The target is a DUF1871 family protein from Thermaceae.

Target sequence: MQDLAAQVQTYLQIYDPLGLGELAPPEQLYGPVVAEIVEQLALVRSAEEAAQAIHRVLYLAYGNQAGSVRNYAELGRDLFRLFQQDA

Starting minibinder sequence: MRRLTRRERRRERRRLRRREAFLELQEDFRIHKAREARGEPPGMTSAEFIRYAQDKLEALEAQ

The two are predicted to dock like this:
């Protein structure tokens, strides 16, 4: 089994939906939320559900800085595909 | 601001290189996604890009 947590963290770091790369070194970005996102992505049944789950986790952790769920469509699609390949 | 030591200058240069590499990867990924959206052959998949990015960022973290 691939290390899904590391892959999810790298996707979050590269997309950087909150713009945290200006505030902290890259290795520190998104680590605290990775496990919860992996758990939620194991339950979703579509790319749209993945985007909603990712946004919800980030909103709960970071507040309004997470922005609109609309900004998560591409990230959600990529991560949904990632989890289908490892199912 | 006080003068930085040699050690502090080296640490700051490493931090800046990592930040620059990170920003370049983000921009390259944006271009990759734009080509994908236009139906152009991107040369690698998004998953392959992310693996490349992991390897590059890991190398920069090593020192």
């Amino acid at each position: 089994m691939q290390d899904l947590a590391a892959q999810v963290q790298t996707y979050l770091q590269i997309y950087d939906p909150l713009g945290l790369g200006e505030l902290a070194p890259p290795e520190q970005l998104y680590g605290p939320v990775v496990a919860e996102i992996v758990e939620q992505l194991a339950l979703v049944r579509s790319a749209e559900e993945a985007a909603q789950a990712i946004h919800r986790v980030l909103y709960l952790a970071y507040g309004n800085q997470a922005g609109s769920v609309r900004n998560y469509a591409e990230l959600g699609r990529d991560l949904f595909r990632l989890f289908q390949q490892d199912a | 601001m006080r003068r930085l030591t040699r050690r502090e200058r080296r640490r700051e240069r490493r931090r800046l290189r990592r930040r620059e590499a990170f920003l370049e990867l983000q921009e390259d990924f944006r271009i990759h996604k734009a080509r994908e959206a236009r139906g152009e052959p991107p040369g690698m998949t998004s998953a392959e890009f992310i693996r490349y990015a992991q390897d590059k960022l890991e190398a920069l973290e090593a020192q």

All structures and binding effects here are predictions from modelled interfaces, not measurements.

Problem 1. What happens to binding when the starting binder receives Leu25Ala and Ala47Leu?

Solution. It is predicted to go down, so the starting binder remains the parent sequence. Binder position 25 only grazes target Ile14 with either side chain. Ala47 hardly reaches target Tyr11, whereas Leu47 lies against target Arg81 and Leu82. Binder Glu36 also ends up near target Glu74, and repulsion between these acids may offset the added packing.

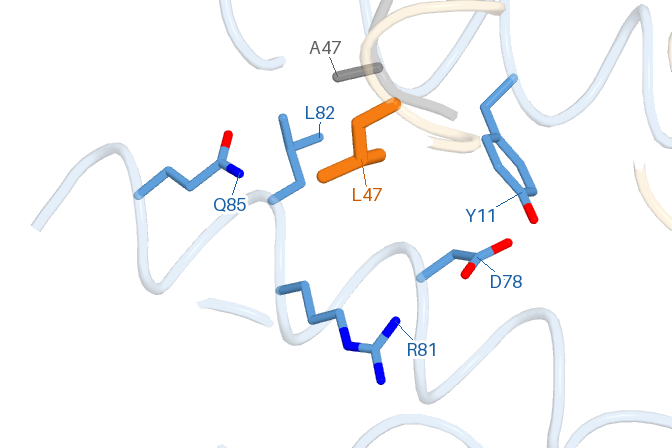
Ala47Leu near target Tyr11, Arg81 and Leu82, with the old side chain gray, the new one orange and target residues blue. Here and below, any dashes link polar atoms that lie close in one sampled model; the text counts only contacts that most of the models share.

Problem 2. Would the binder bind better or worse after Phe22Tyr and Lys33Met?

Solution. Worse, according to the prediction. In the binder's first helix, Phe22 rests against target Gln13, Pro26 and Leu29. Tyrosine hydrogen-bonds to target Asp16 and the Gln13 backbone but gives up Leu29. Methionine still touches target Asp78, without lysine's salt bridge. Binder Gln26 also loses its hydrogen bond to the target backbone, and binder Ile50 leaves target Ile14. The new polar contacts apparently do not repay these losses.

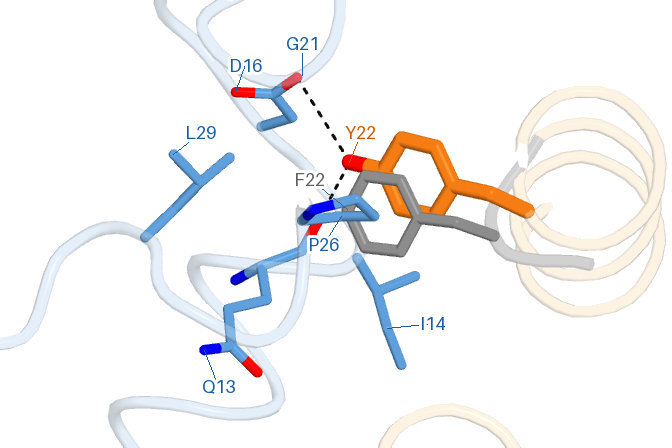
Phe22Tyr among target Gln13, Asp16, Pro26 and Leu29.

Problem 3. Do Phe29Val and Ile50Leu together tend to improve or spoil binding?

Solution. They spoil predicted binding badly, leaving no reliable model of the complex. In the parent sequence, Phe29 covers target Ile14 and Tyr15, while Ile50 reaches from the second helix to target Thr10, Tyr11 and Ile14. Both replacements are hydrophobic, but valine is much smaller and leucine branches differently, suggesting that shape matters on this patch.

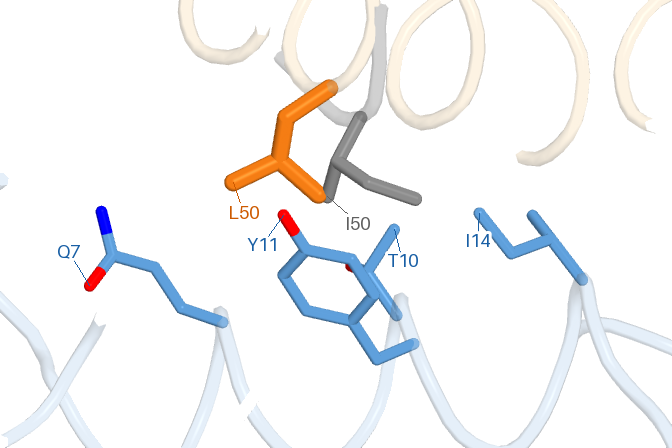
Ile50Leu beside target Thr10, Tyr11 and Ile14.

Problem 4. Categorise Ile50Val with Glu61Val: affinity-enhancing, affinity-reducing or affinity-neutral?

Solution. Affinity-reducing, as modelled. Binder Val50, a carbon shorter than isoleucine, keeps target Thr10 and Tyr11 but misses Ile14, and binder Gln26 stops packing there too. Binder Val61 replaces a like-charge approach to target Glu27 with packing against Glu27 and nearby Pro25. That looks helpful, so the thinner coverage of target Ile14 is the likelier cause.

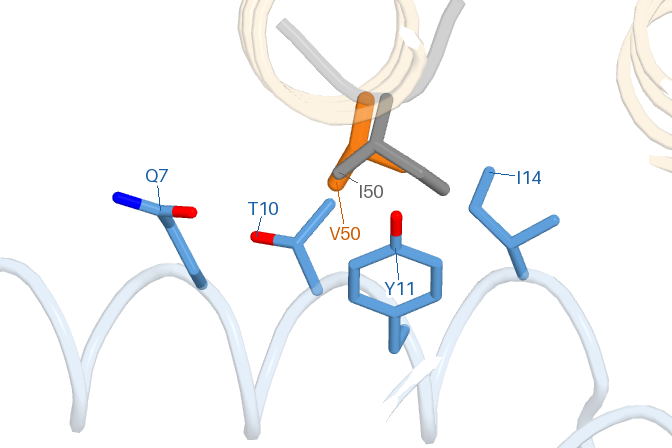
Ile50Val facing target Thr10, Tyr11 and Ile14.

Problem 5. Would you estimate that Arg19Val with Ile50Arg improves, impairs or maintains binding?

Solution. It is expected to impair binding severely, and the mutant has no dependable placement on the target. Binder Arg19 only brushes target Gly21 and Glu22 beforehand. Ile50Arg is more suspect, since it puts a long, charged side chain where isoleucine meets the largely nonpolar surface of target Thr10, Tyr11 and Ile14.

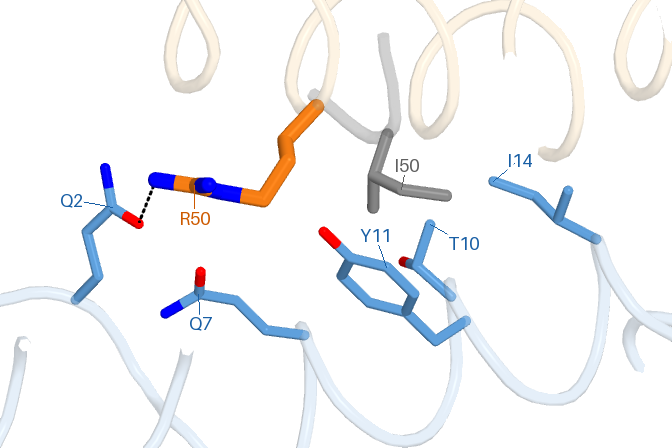
Ile50Arg with target Gln7, Thr10, Tyr11 and Ile14.

Problem 6. What happens to binding in the mutant with Phe29Met and Leu57Asn?

Solution. Predicted binding falls steeply, with no convincing bound arrangement. Flexible methionine may be a poor substitute for a flat ring against target Ile14 and Tyr15. Binder Leu57 has no consistent target contact, but asparagine is a weak helix former and could unsettle the second helix.

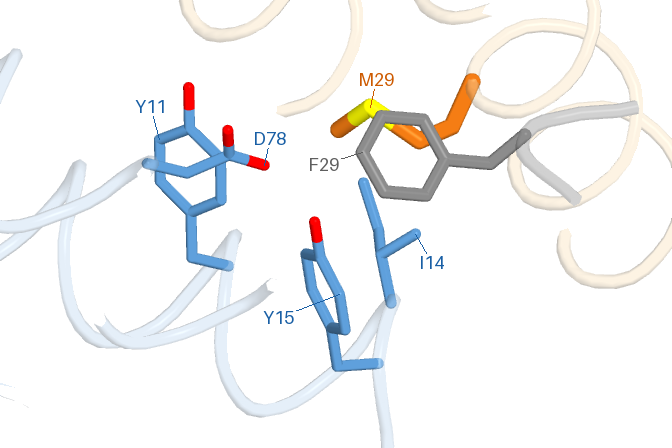
Phe29Met near target Tyr11, Ile14 and Tyr15.

Problem 7. Would the binder bind better or worse after Arg51Gln and Ala53Leu?

Solution. Better, by prediction, and this mutant becomes the parent sequence. Binder position 51 makes no lasting target contact either way, and Leu53 sits against target Ile14 as alanine does. Binder Arg19 gains packing with target Glu22, and binder Phe29 with target Tyr11. On the other hand, binder Ile50 loses target Ile14, and binder Lys33 nears the like-charged target Arg81. Binder Gln26 now bonds to the target backbone at Ile14 instead of Gln13. These mixed changes do not clearly explain the gain or single out either mutation.

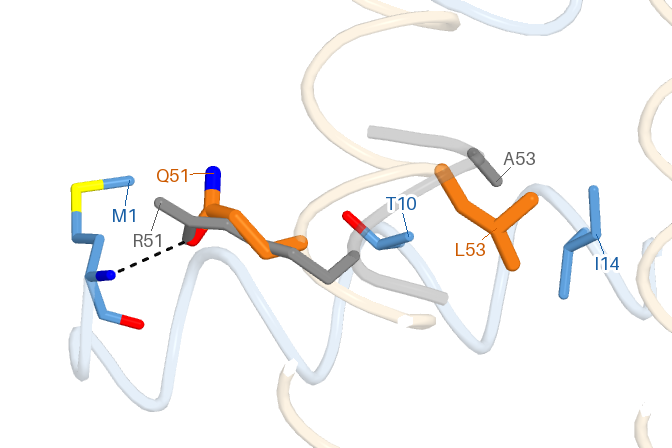
Ala53Leu and Arg51Gln with target Met1, Thr10 and Ile14.

Problem 8. Does combining Gln26Leu with Glu36Trp tend to improve or spoil binding?

Solution. It greatly spoils computed binding, and no trustworthy complex emerges. In the new parent sequence, Gln26 both touches target Ile14 and hydrogen-bonds to its backbone, while Glu36 forms a salt bridge with target Arg81. Leucine cannot supply that hydrogen bond and tryptophan has no charge, so either loss could be responsible.

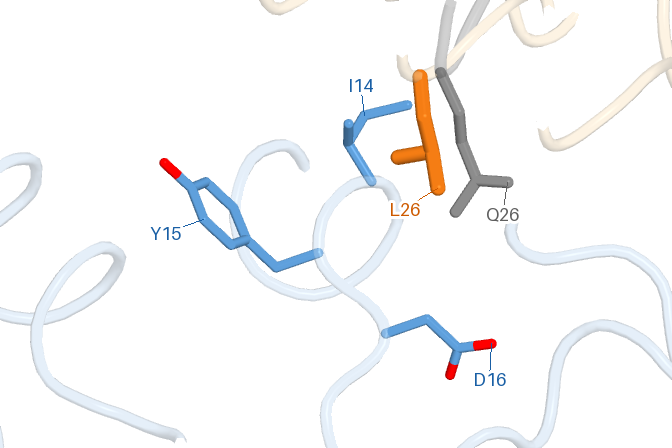
Gln26Leu beside target Ile14, Tyr15 and Asp16.

Problem 9. Is Arg18Ser with Gln26Leu affinity-enhancing, affinity-reducing or affinity-neutral?

Solution. Strongly affinity-reducing in the prediction, with the binder's position left uncertain. Serine cannot keep the salt bridge from binder Arg18 to target Glu27, and leucine again removes the amide that bonds to the target backbone. Both Gln26Leu mutants fare very poorly, which points toward that amide without isolating it.

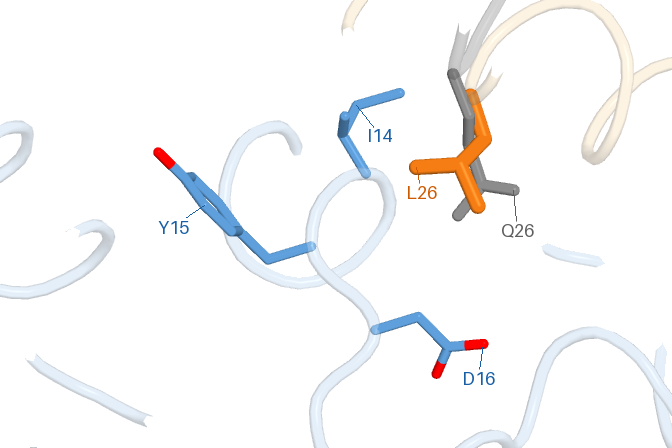
Gln26Leu and the target stretch Ile14, Tyr15 and Asp16.

Problem 10. Do you expect Lys33Tyr and Glu61Lys to improve, impair or maintain binding?

Solution. They are predicted to impair it heavily, and the mutant finds no clear seat. Tyrosine cannot replace the salt bridge between binder Lys33 and target Asp78. Binder Glu61 lies against target Glu27, so a lysine there looks attractive on charge alone, but any such benefit fails to rescue the pair.

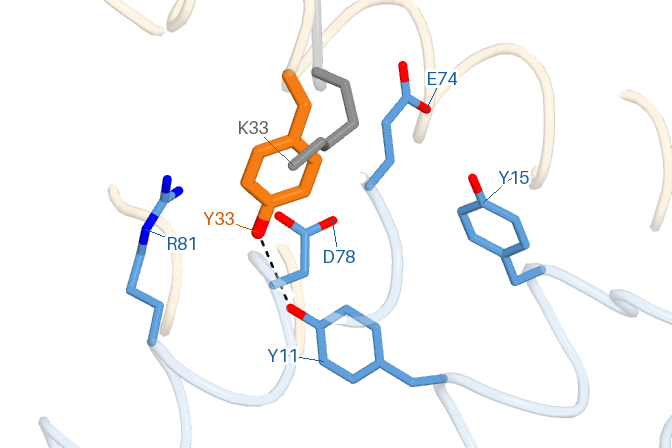
Lys33Tyr among target Tyr15, Glu74, Asp78 and Arg81.

Problem 11. What happens to binding in the mutant with Arg19Asn and Leu53Tyr?

Solution. Modelled binding drops sharply, with no credible structure to inspect. In this parent sequence, Arg19 hydrogen-bonds to the backbone of target Gly21 and forms a salt bridge with target Glu22. Short, neutral asparagine probably cannot hold that loop in the same way, and tyrosine may be too bulky where binder Leu53 meets target Ile14.

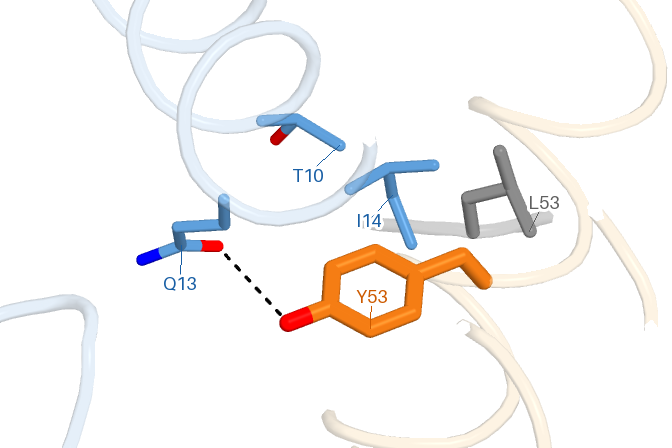
Leu53Tyr next to target Thr10, Gln13 and Ile14.

Problem 12. Would the binder bind better or worse after Arg19Glu and Phe22Arg?

Solution. Far worse, the prediction says, and the bound geometry is unresolved. Arg19Glu turns a salt-bridge partner of target Glu22 into a like charge. Phe22Arg puts a charged group in place of the ring lying on target Gln13, Ile14 and Pro26. Both mutations plausibly hurt.

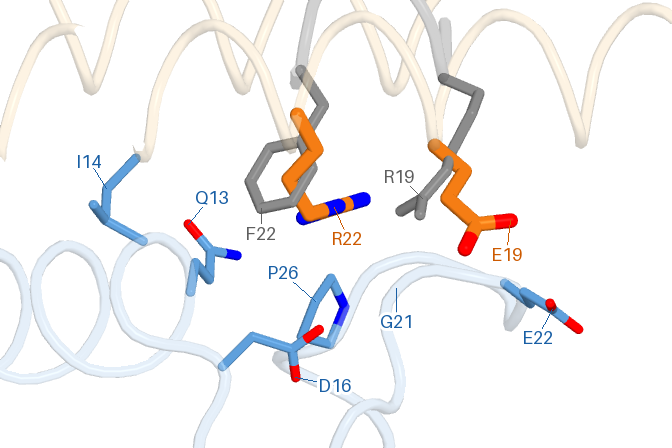
Phe22Arg and Arg19Glu with target Gln13, Ile14, Glu22 and Pro26.

Problem 13. Does Ile50Val paired with Leu53Tyr tend to improve or spoil binding?

Solution. It is computed to spoil binding by a wide margin, yielding no reliable fit. Binder Ile50 contacts target Thr10 and Tyr11, and binder Leu53, a helical turn away, contacts target Ile14. Shrinking one apparently does not make useful room for enlarging the other. Each mutation also appears in an earlier losing pair, so their shares remain unclear.

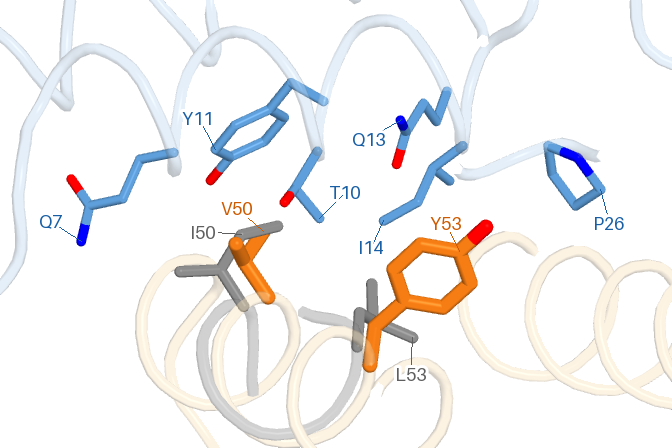
Ile50Val and Leu53Tyr opposite target Thr10, Tyr11 and Ile14.

Problem 14. Categorise Gln54Ser with Leu60Ile: affinity-enhancing, affinity-reducing or affinity-neutral?

Solution. About affinity-neutral, as predicted, and the parent sequence stays. Binder Ser54 preserves the contact with target Thr10, and binder Ile60 meets target Glu27 more fully than leucine does. Binder Leu25 gains packing against target Ile14, while binder Arg19 loses its hydrogen bond to target Gly21. Position 54 of the binder seems to tolerate a smaller polar residue, although opposing effects could be cancelling.

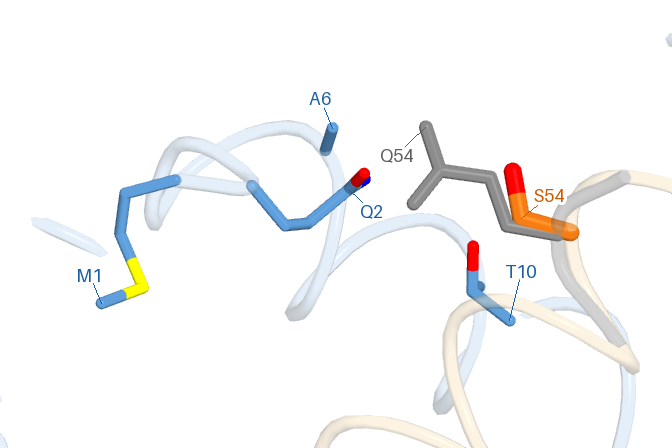
Gln54Ser near target Ala6 and Thr10.

Problem 15. By your estimate, do Gln26Tyr and Ile50Phe improve, impair or maintain binding?

Solution. They greatly impair predicted binding, and the mutant cannot be placed with confidence. Binder Gln26 reaches the backbone of target Ile14, and binder Ile50 fits against target Thr10 and Tyr11. Large rings at these close approaches may hold the binder away from the target helix.

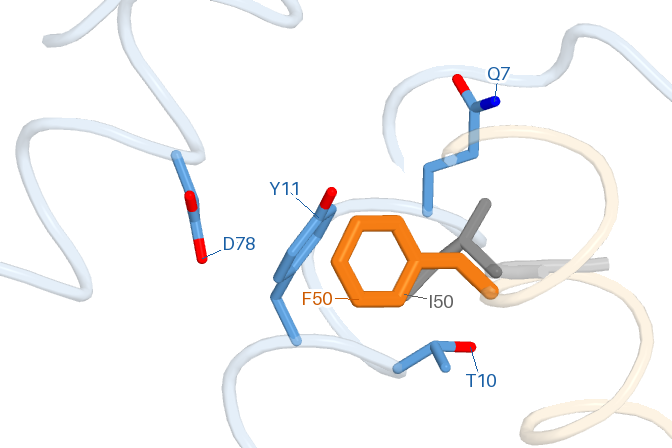
Ile50Phe, with the mutant laid onto the parent sequence's pose, near target Gln7, Thr10, Tyr11 and Asp78.

Problem 16. What happens to binding in the mutant with Phe22Trp and Gln26Lys?

Solution. It is expected to go down. Binder Trp22 retains phenylalanine's contacts with target Gln13, Ile14 and Pro26. Binder Lys26 still touches target Ile14 but lacks the backbone hydrogen bond. Elsewhere, binder Gln54 gains a hydrogen bond to target Thr10, and binder Arg19 loses packing with target Glu22. The missing backbone bond is a plausible cause, consistent with the other replacements of binder Gln26.

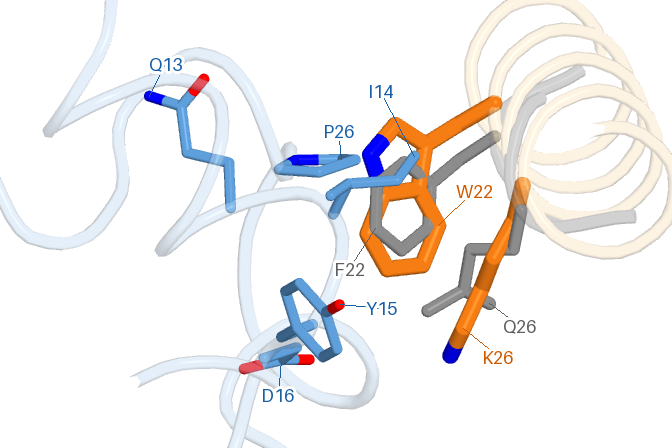
Phe22Trp and Gln26Lys beside target Gln13, Ile14, Asp16 and Pro26.

Problem 17. Would the binder bind better or worse after Phe22Leu and Lys33Arg?

Solution. Much worse, as computed, with no well-defined complex. Leucine offers less surface than phenylalanine to target Gln13, Ile14 and Pro26. Arginine keeps the charge that suits target Asp78, but its larger head may sit poorly near target Arg81. These are tentative reasons for so large a loss from conservative mutations.

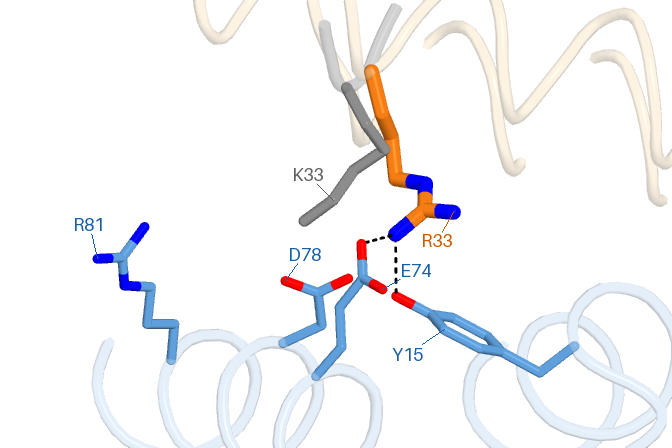
Lys33Arg near target Glu74, Asp78 and Arg81.

Problem 18. Do Arg19Trp and Leu53Ala together tend to improve or spoil binding?

Solution. They improve predicted binding, and both pass into the parent sequence. The binder shifts on the target. Its Trp19 forfeits the salt bridge with target Glu22, but hydrogen-bonds to the backbones of target Gly21 and Ala24 and spreads over target Leu23, Ala24, Pro25 and Pro26. Binder Phe22 gains target Gly21 and Leu29, and binder Leu23 also reaches that glycine. Binder Lys33 no longer sits near target Arg81, though binder Gln26 loses its bond to the target Ile14 backbone and binder Phe29 leaves target Tyr11.

A broad ring with a hydrogen-bond donor plausibly suits this loop in a way that valine, asparagine and glutamate cannot. The restored binder Ala53 still touches target Ile14, however, and may share the credit.

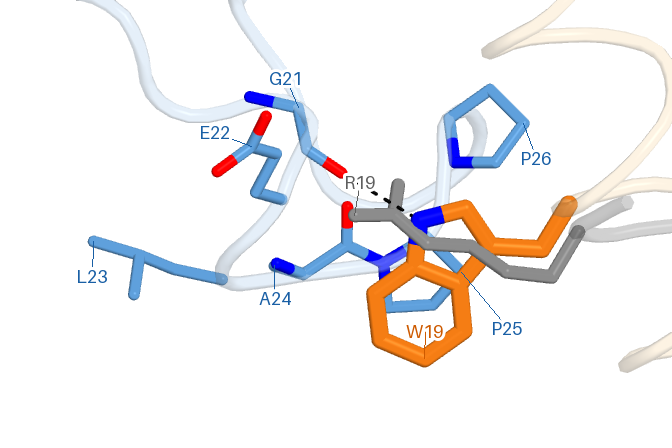
Arg19Trp, with the earlier binder laid onto the mutant's pose, along the target loop from Gly21 to Pro26.

Problem 19. Is Arg18Val with Ser46Thr affinity-enhancing, affinity-reducing or affinity-neutral?

Solution. Affinity-enhancing in the prediction, and both mutations are kept. Binder Val18 gives up the salt bridge with target Glu27 and only skims target Pro26. Binder Thr46, with its extra methyl group, settles against target Asp78, which serine scarcely reaches. Binder Arg15 gains packing with target Pro25 and, in this mutant, forms a salt bridge with target Glu27, which may explain why binder Arg18 can be spared. Neither mutation is tested alone.

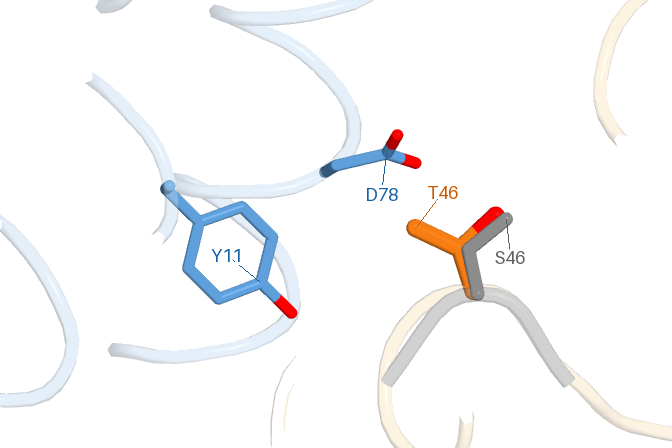
Ser46Thr beside target Tyr11 and Asp78.

This mutant is the best design overall, predicted to bind far better than the start. It carries Arg18Val, Arg19Trp, Ser46Thr and Arg51Gln, with position 53 back at alanine, and its interface is modelled with confidence.

Final sequence: MRRLTRRERRRERRRLRVWEAFLELQEDFRIHKAREARGEPPGMTTAEFIQYAQDKLEALEAQ

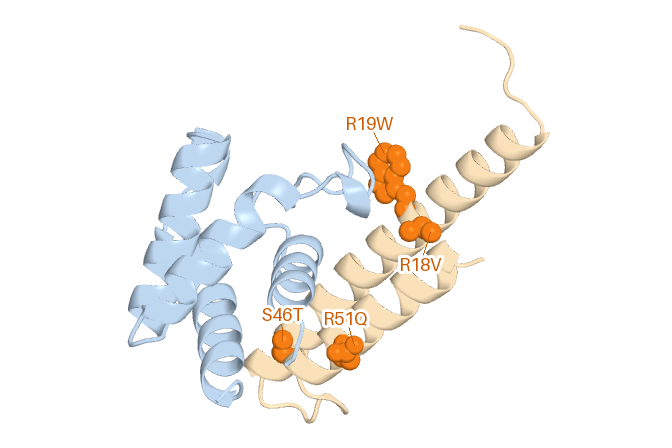
The whole final complex, with the target pale blue, the binder pale orange and side chains that differ from the start as orange spheres.

The predictions favor a binder that surrounds target Ile14 with closely fitted nonpolar side chains. Binder Phe22 spans from there to target Pro26 and Leu29, binder Phe29 extends to target Tyr15, and binder Ile50 covers target Thr10 and Tyr11. Binder position 53 accommodates alanine or leucine. Along the target loop from Gly21 to Pro26, the favored design lays down Trp19, supported by its own Leu23 and Arg15.

Among polar contacts, the predictions favor binder Gln26, whose amide finally bonds to target Asp16 and the Gln13 backbone. They also favor binder Lys33 and Thr46 at target Asp78, and the best design keeps an arginine within reach of target Glu27. Binder positions 18, 51, 54 and 60 appear more forgiving.

Because mutations come in pairs, the cautions are inferences. In the binder, avoid replacing Phe22, Gln26, Phe29, Lys33 or Ile50, even with similar residues, and avoid tyrosine at 53 or a short or acidic side chain at 19. Added contacts at the edge are not predicted to make up for disturbing the fit around target Ile14.